User: What surface of the target does this minibinder cover? The target is the DesT tetracyclin repressor-like C-terminal domain-containing protein from Mycobacteroides.

Target sequence: MTRGLASTDPAVREILDSNRAVVTEHTLKRIVSGTPTPAQRMIARAWVVYIVDMCMAWLTDSIVDRAELRDLLIRSYDALSGVITDIGSA

Starting binder: NPIKKIKKIFKKFAKVQAEIFELDEDSEEKVEKILDKAEKEFKKLEKELEKVDASEKIKKALLRYIKAQGIFFIDFFRERYKRKRRRKKQ

Advisor: The binder's first and third helices cover a largely helical surface, with hydrophobic side chains bordered by arginines. All structures and binding outcomes here come from computation, not measurement. Each design is compared with the parent sequence, the best one so far, and every replacement is in the binder.

User: In the first helix, Gln17 hydrogen-bonds to target Asn19. In the third, Arg64 bonds to the target's Thr60 and Met56 backbone. How does Q17M with R64E stack up against the parent sequence?

Advisor: Far behind it in predicted binding. Met17 lies against target Val23, while Glu64 only grazes target Met56 and Leu59. An acid may suit that greasy patch poorly, though either replacement could be responsible.

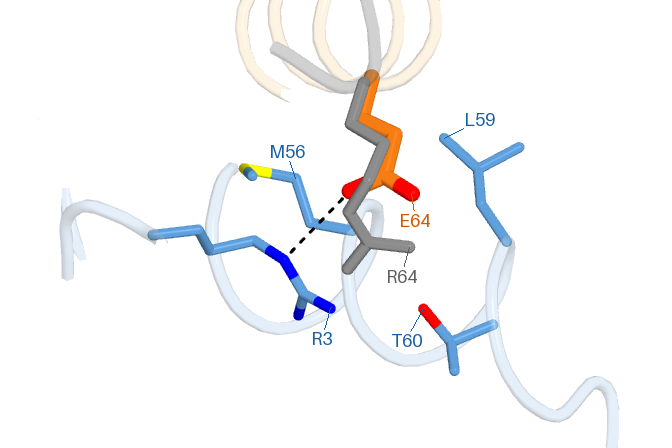
R64E near target Met56, Leu59 and Thr60, with the old side chain gray, the new one orange and target residues blue. Dashes in these pictures mark polar contacts in a single prediction; the text follows the consensus of the predictions, so the two can differ.

User: Phe10 covers target Ile15 and Leu16, and Asp75 forms a salt bridge with target Arg66. Could F10L with D75Y give a tighter hold?

Advisor: No, the predicted hold is looser. Tyr75 hydrogen-bonds to target Arg66 and adds target Leu69, but Leu10 reaches only Ile15. Thinner hydrophobic cover may contribute.

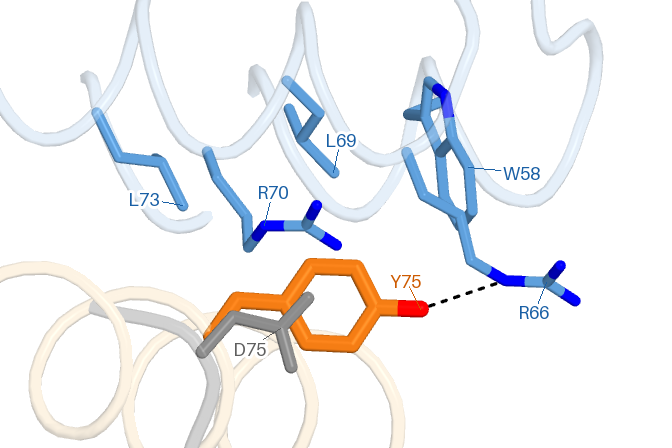
D75Y near target Arg66, Leu69 and Arg70.

User: Lys7 touches target Ile15, Leu62 meets target Val12 and Leu16, and Asp75 pairs with target Arg66. Can K7L, L62E and D75S be regarded as beneficial?

Advisor: No, they are predicted to be highly detrimental. No reliable binding arrangement emerges, so contacts cannot explain the result. Placing an acid against hydrophobic residues is one plausible cost.

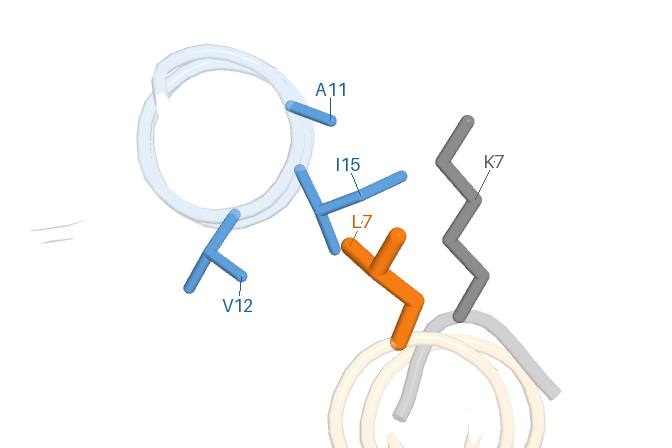
K7L near target Ala11, Val12 and Ile15.

User: Ala68 sits against target Cys55 and Met56, Phe73 against target Val23, and Phe10 against target Ile15 and Leu16. Do F10L, A68H and F73Q make the binder less effective?

Advisor: Yes, far less effective in the prediction. His68 meets target Leu59 instead, Gln73 has no lasting contact, and Leu10 again loses target Leu16. Arg64's hydrogen bonds also vanish, suggesting that histidine may displace the helix.

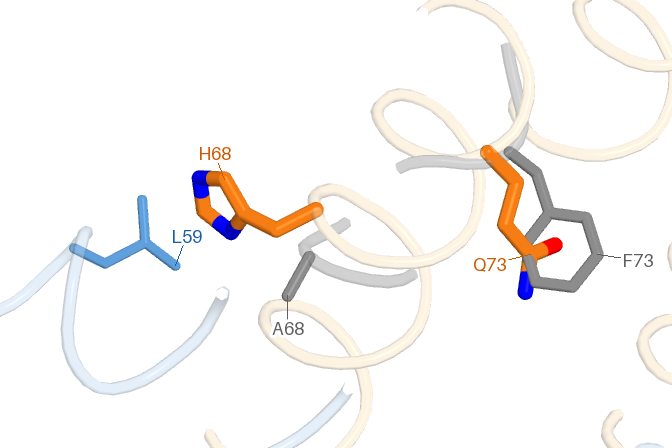
A68H and F73Q, with target Leu59 drawn and the old binder laid onto the new pose.

User: Leu62 rests on target Val12 and Leu16, while Lys67 skims target Leu59. How does L62F with K67A compare?

Advisor: Its predicted binding is roughly level. Phe62 adds target Ile15, and Ala67 remains peripheral. There seems to be room for a larger hydrophobe at 62, without an evident gain.

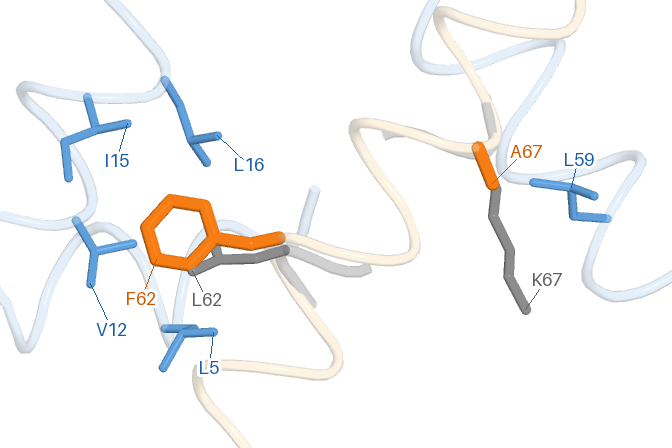
L62F and K67A near target Val12, Ile15, Leu16 and Leu59.

User: Ala18 touches target His26, and Phe72 contacts target Trp47 and Ile51. Could A18N with F72I tighten the hold?

Advisor: No, the modelled hold stays similar. Asn18 hydrogen-bonds to target His26, while Ile72 gives up Trp47 and meets target Ile51, Val52 and Cys55. One set of hydrophobic contacts may substitute for another.

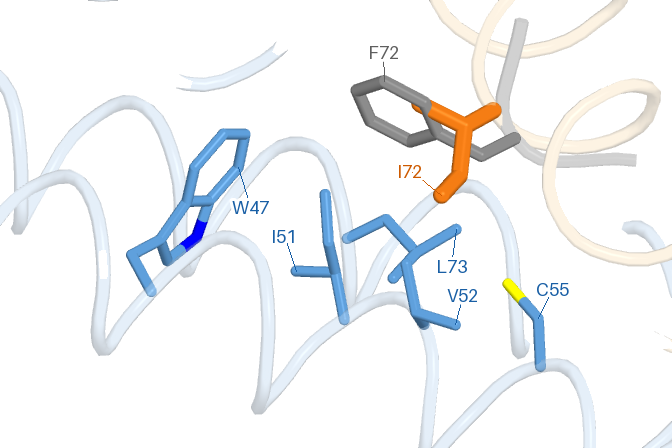
F72I near target Trp47, Ile51, Val52 and Cys55.

User: Are A18G, L62K and D75E beneficial? The old residues touch target His26, Val12 and Leu16, and Arg66 and Arg70, respectively.

Advisor: No, they are computed to be detrimental, although Glu75 forms salt bridges with both target arginines. Gly18 nearly loses its contact, and Lys62 brings charge to the hydrophobic pair. Glycine may also weaken the helix.

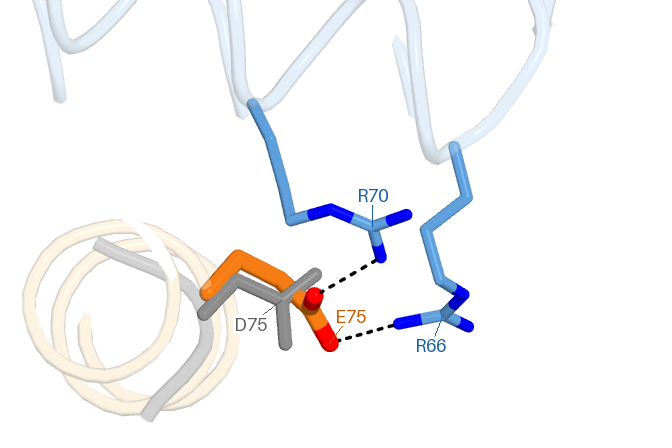
D75E near target Arg66 and Arg70.

User: Phe13 lies on target Asn19, Glu79 pairs with target Arg70, and Tyr81 brushes target Arg30. Do F13D, E79L and Y81M make binding less effective?

Advisor: Yes, predicted binding is much weaker. Asp13 hydrogen-bonds to target Asn19, Leu79 keeps touching target Arg70 and Ile74 without the salt bridge, and Met81 has no stable partner. Losing the aromatic rings or the charge pair could matter.

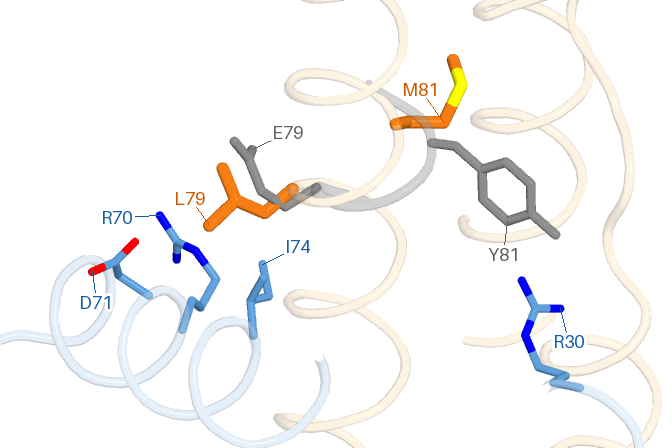
E79L and Y81M near target Arg30, Arg70 and Ile74.

User: Tyr65 spans target Leu16, Asn19, Arg20 and Val52, hydrogen-bonding to Asn19. Lys67 skims target Leu59. Where does Y65H with K67Y stand?

Advisor: Behind the parent sequence in predicted binding. Tyr67 settles against target Leu59, but His65 keeps only target Leu16. The smaller, more polar ring probably fills this site poorly.

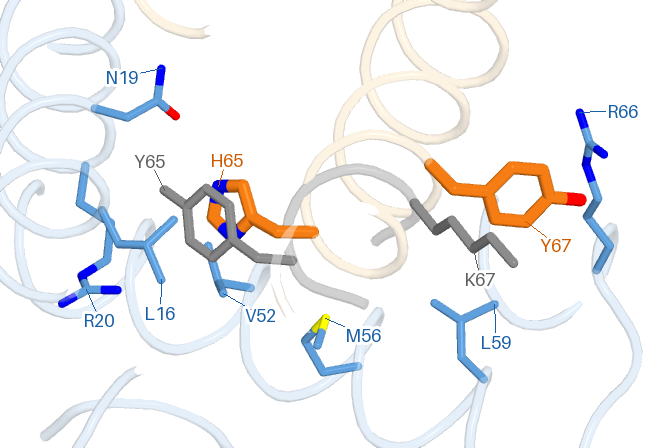
Y65H and K67Y near target Leu16, Asn19, Arg20, Val52 and Leu59.

User: Ala18 touches target His26, and Phe21 stretches across target Val23, His26, Thr27 and Arg30. Could A18I with F21A give a tighter hold?

Advisor: Yes, the predicted hold is tighter, and this becomes the parent sequence. Ile18 covers target Val22 and His26, while Ala21 makes little contact. Binder Glu22 now touches target His26 and forms a salt bridge with target Lys29. Moving bulk back one turn may seat the helix better, though neither replacement is isolated.

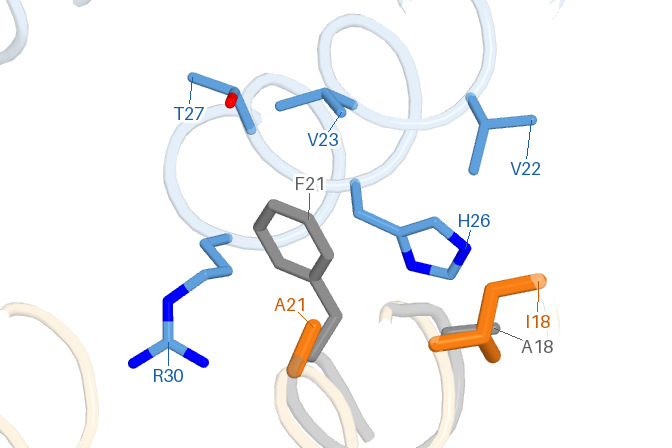
F21A and A18I near target Val22, Val23, His26, Thr27 and Arg30.

User: Lys7 contacts target Ile15, and Ala68 target Cys55 and Met56. Can K7Y with A68N be considered beneficial?

Advisor: No, the prediction is strongly detrimental. Tyr7 keeps its partner, Asn68 adds target Leu59, and binder Glu22 loses its salt bridge. A larger, polar residue may fit badly where alanine sits.

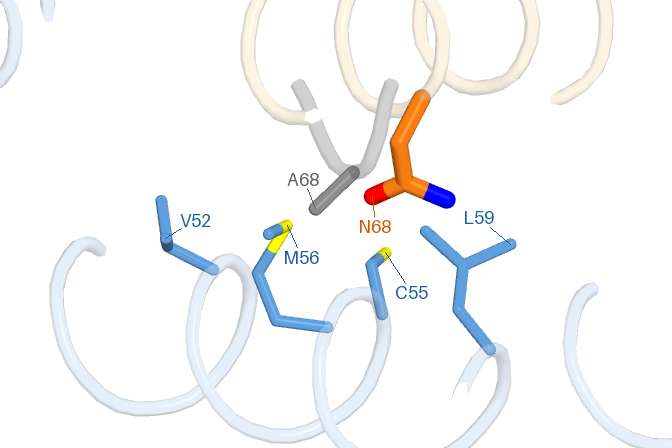
A68N near target Val52, Cys55, Met56 and Leu59.

User: Ile18 covers target Val22 and His26, and Arg64 hydrogen-bonds to target Met56 and Thr60. Does I18F with R64L make the binder less effective?

Advisor: No, it is predicted to be about equally effective. Phe18 keeps only target His26, and Leu64 rests on target Met56 and Leu59. The arginine's hydrogen bonds appear dispensable when a hydrophobe takes its place.

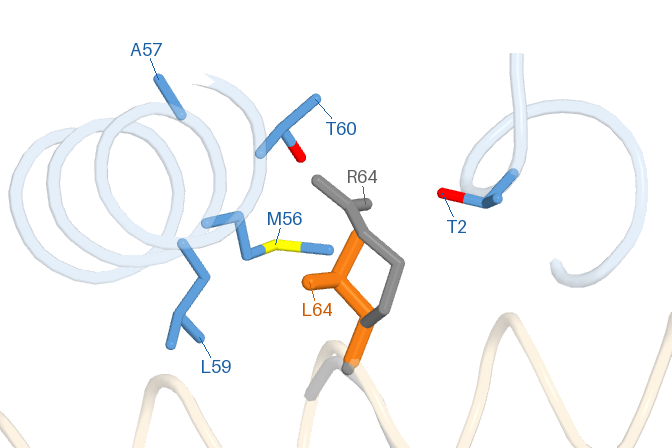
R64L near target Met56, Leu59 and Thr60.

User: Ala68 faces target Cys55 and Met56. Arg80 touches target Tyr77 and pairs with target Asp78, but lies near the like charge of target Arg30. How does A68L with R80Q stack up?

Advisor: Far behind in modelled binding. Leu68 adds target Leu59, while Gln80 makes only glancing contacts. Leucine is nonpolar, so if position 68 is responsible, size is the likelier problem.

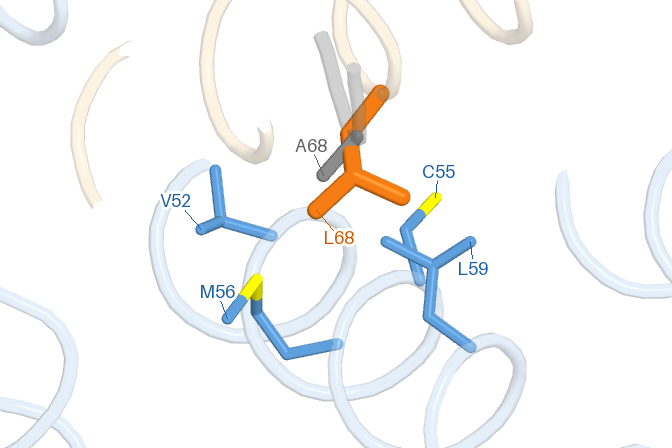
A68L near target Val52, Cys55, Met56 and Leu59.

User: Could A68V, F76L and R83M tighten the hold? Ala68 meets target Cys55 and Met56, Phe76 spans target Trp47, Leu73, Ile74 and Tyr77, and Arg83 touches target Ile74.

Advisor: No, the predicted hold is much looser. Val68 adds target Val52 and Leu59, Leu76 retains only target Ile74, and Met83 has no consistent contact. Crowding at 68 and lost cover at 76 are both plausible causes.

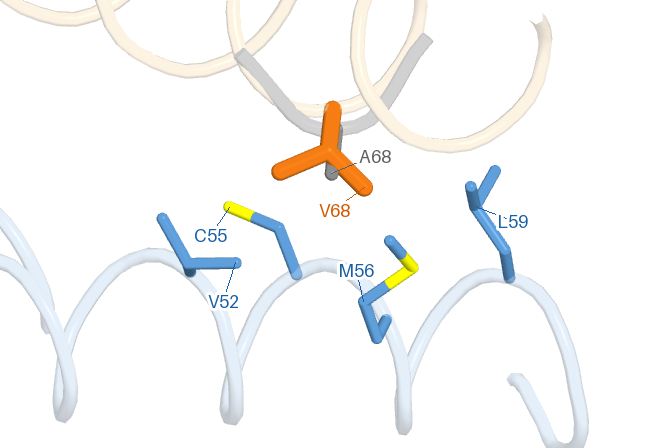
A68V near target Val52, Cys55, Met56 and Leu59.

User: Lys57 has no regular partner, Gln69 touches target Val52, and Ile71 meets target Trp58, Leu59 and Arg66. Are K57S, Q69M and I71V beneficial?

Advisor: No, they are inconsequential in the prediction. Ser57 touches target Met1, Met69 adds target Val23, and Val71 loses target Leu59. Small gains and losses may cancel.

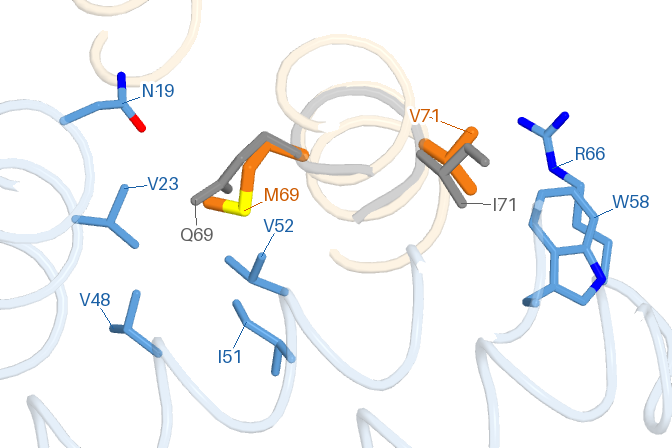
I71V and Q69M near target Val23, Val52, Trp58 and Arg66.

User: Lys7 lies on target Ile15, and Ala68 on target Cys55 and Met56. Does K7R with A68F render the binder less effective?

Advisor: Yes, far less so by prediction, even though Arg7 gains a salt bridge with target Glu14. Phe68 contacts target Trp58 and Leu59 instead of alanine's partners, suggesting that the ring cannot fit the original spot.

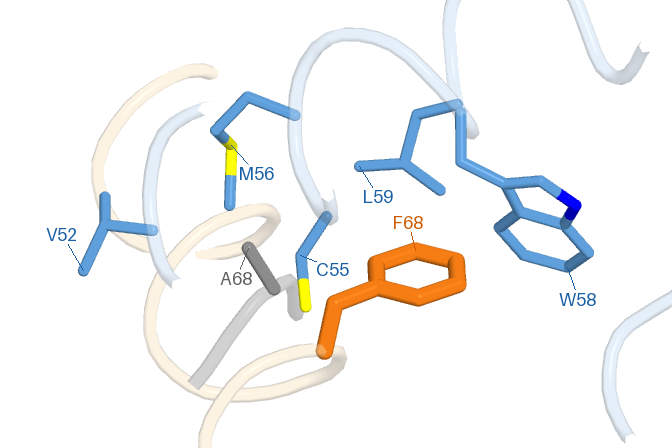
A68F near target Cys55, Met56, Trp58 and Leu59.

User: Phe10 covers target Ile15 and Leu16. Tyr65 spans target Leu16, Asn19, Arg20, Val52 and Met56, and Gln69 touches target Val52. How do F10Y, Y65W and Q69E fare?

Advisor: Predicted binding falls far behind. Tyr10 keeps its contacts, Trp65 loses target Met56 and the hydrogen bond to Asn19, and Glu69 makes little contact. These modest shifts do not explain the drop, though charge near target Val52 or tryptophan's bulk might.

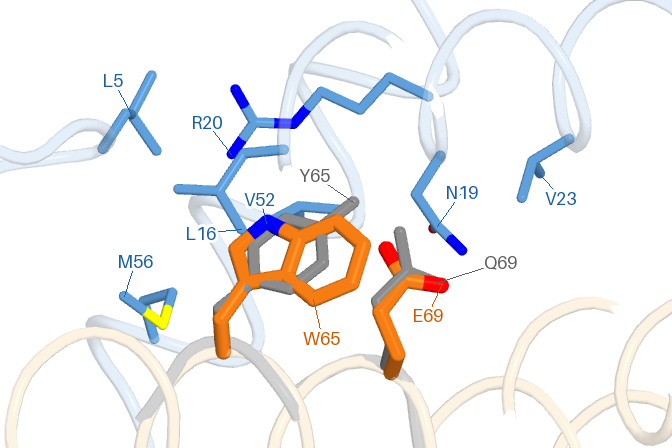
Y65W and Q69E near target Leu16, Asn19, Arg20, Val23 and Val52.

User: Gln17 bonds to target Asn19, Ile18 covers target Val22 and His26, and Arg80 pairs with target Asp78. Could Q17L, I18L and R80A tighten the hold?

Advisor: No, the computed hold stays similar. Leu18 keeps both partners, while Leu17 and Ala80 touch little or nothing. Binder Gln69 now bonds to target Asn19. Neither Gln17 nor Arg80 seems essential, which points toward positions 64 and 68 in the earlier designs with Q17M and R80Q.

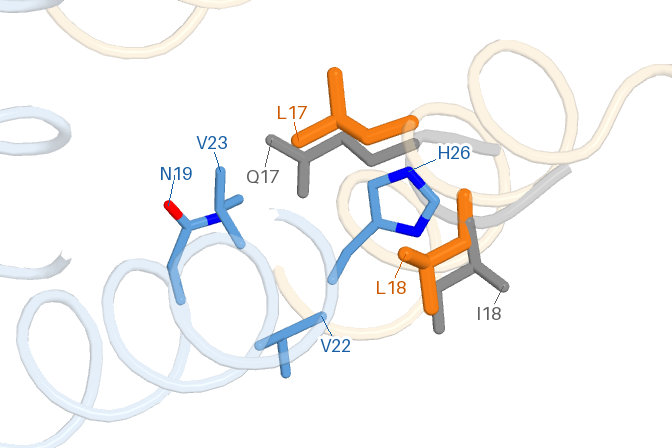
I18L and Q17L near target Asn19, Val22, Val23 and His26.

User: Tyr65 hydrogen-bonds to target Asn19, Asp75 pairs with target Arg66, and Arg80 with target Asp78. Can Y65F, D75L and R80F be regarded as beneficial?

Advisor: Yes, they are predicted to be beneficial, and this becomes the parent sequence. Phe65 keeps target Leu16, Asn19, Arg20 and Val52, while binder Gln69 supplies a hydrogen bond to Asn19. Leu75 contacts target Arg66, Leu69, Arg70 and Leu73. Phe80 lies against target Arg30 and Tyr77 without arginine's repulsion. Added hydrophobic packing probably outweighs the lost salt bridges, but the credit cannot be divided.

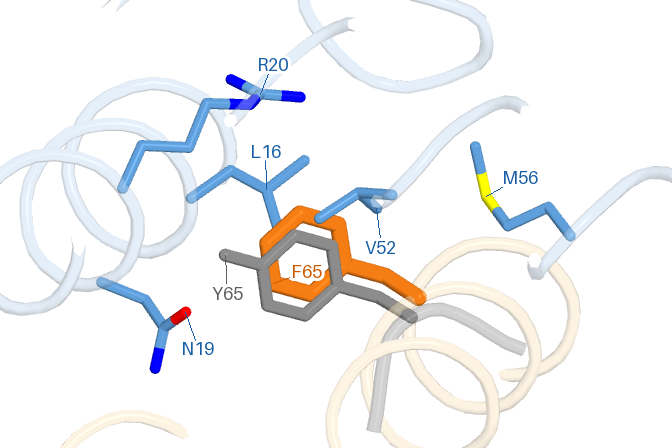
Y65F near target Leu16, Asn19, Arg20, Val52 and Met56.

User: Which design is best overall, and what does this target want?

Advisor: The one carrying A18I, F21A, Y65F, D75L and R80F, whose predicted binding is far better than the starting binder's.

Final sequence: NPIKKIKKIFKKFAKVQIEIAELDEDSEEKVEKILDKAEKEFKKLEKELEKVDASEKIKKALLRFIKAQGIFFILFFREFYKRKRRRKKQ

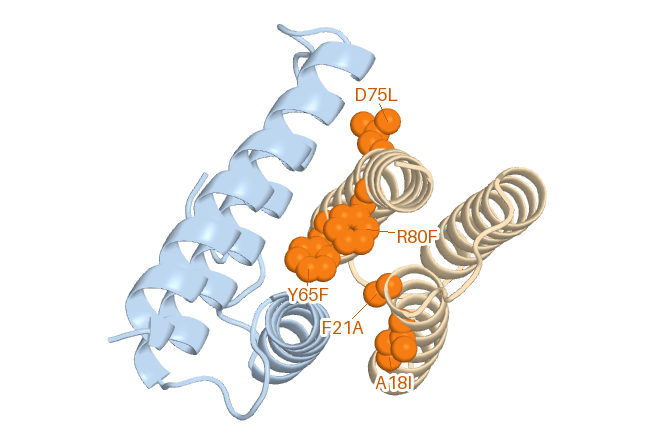
The final complex, with the target pale blue, the binder pale orange and side chains that differ from the start as orange spheres.

The predictions favor a broad hydrophobic face on the binder's third helix: Phe65 over target Leu16 and Val52, a hydrophobe at 72 against target Ile51, Phe76 over target Leu73, Ile74 and Tyr77, and Leu75 and Phe80 extending the cover. On the first helix, they favor Phe10 against target Ile15 and Leu16, and a sizeable hydrophobe at 18 with alanine at 21, leaving Glu22 able to reach target Lys29.

They also favor keeping alanine at 68, against target Cys55 and Met56. Every design with a larger residue there fares far worse in the predictions, although each carries other replacements too. With the same caveat, they argue against charge at 62, acids at 64 or 69, histidine or tryptophan at 65, and shrinking Phe10 or Phe76. On this surface, they favor well-fitted nonpolar packing over extra salt bridges.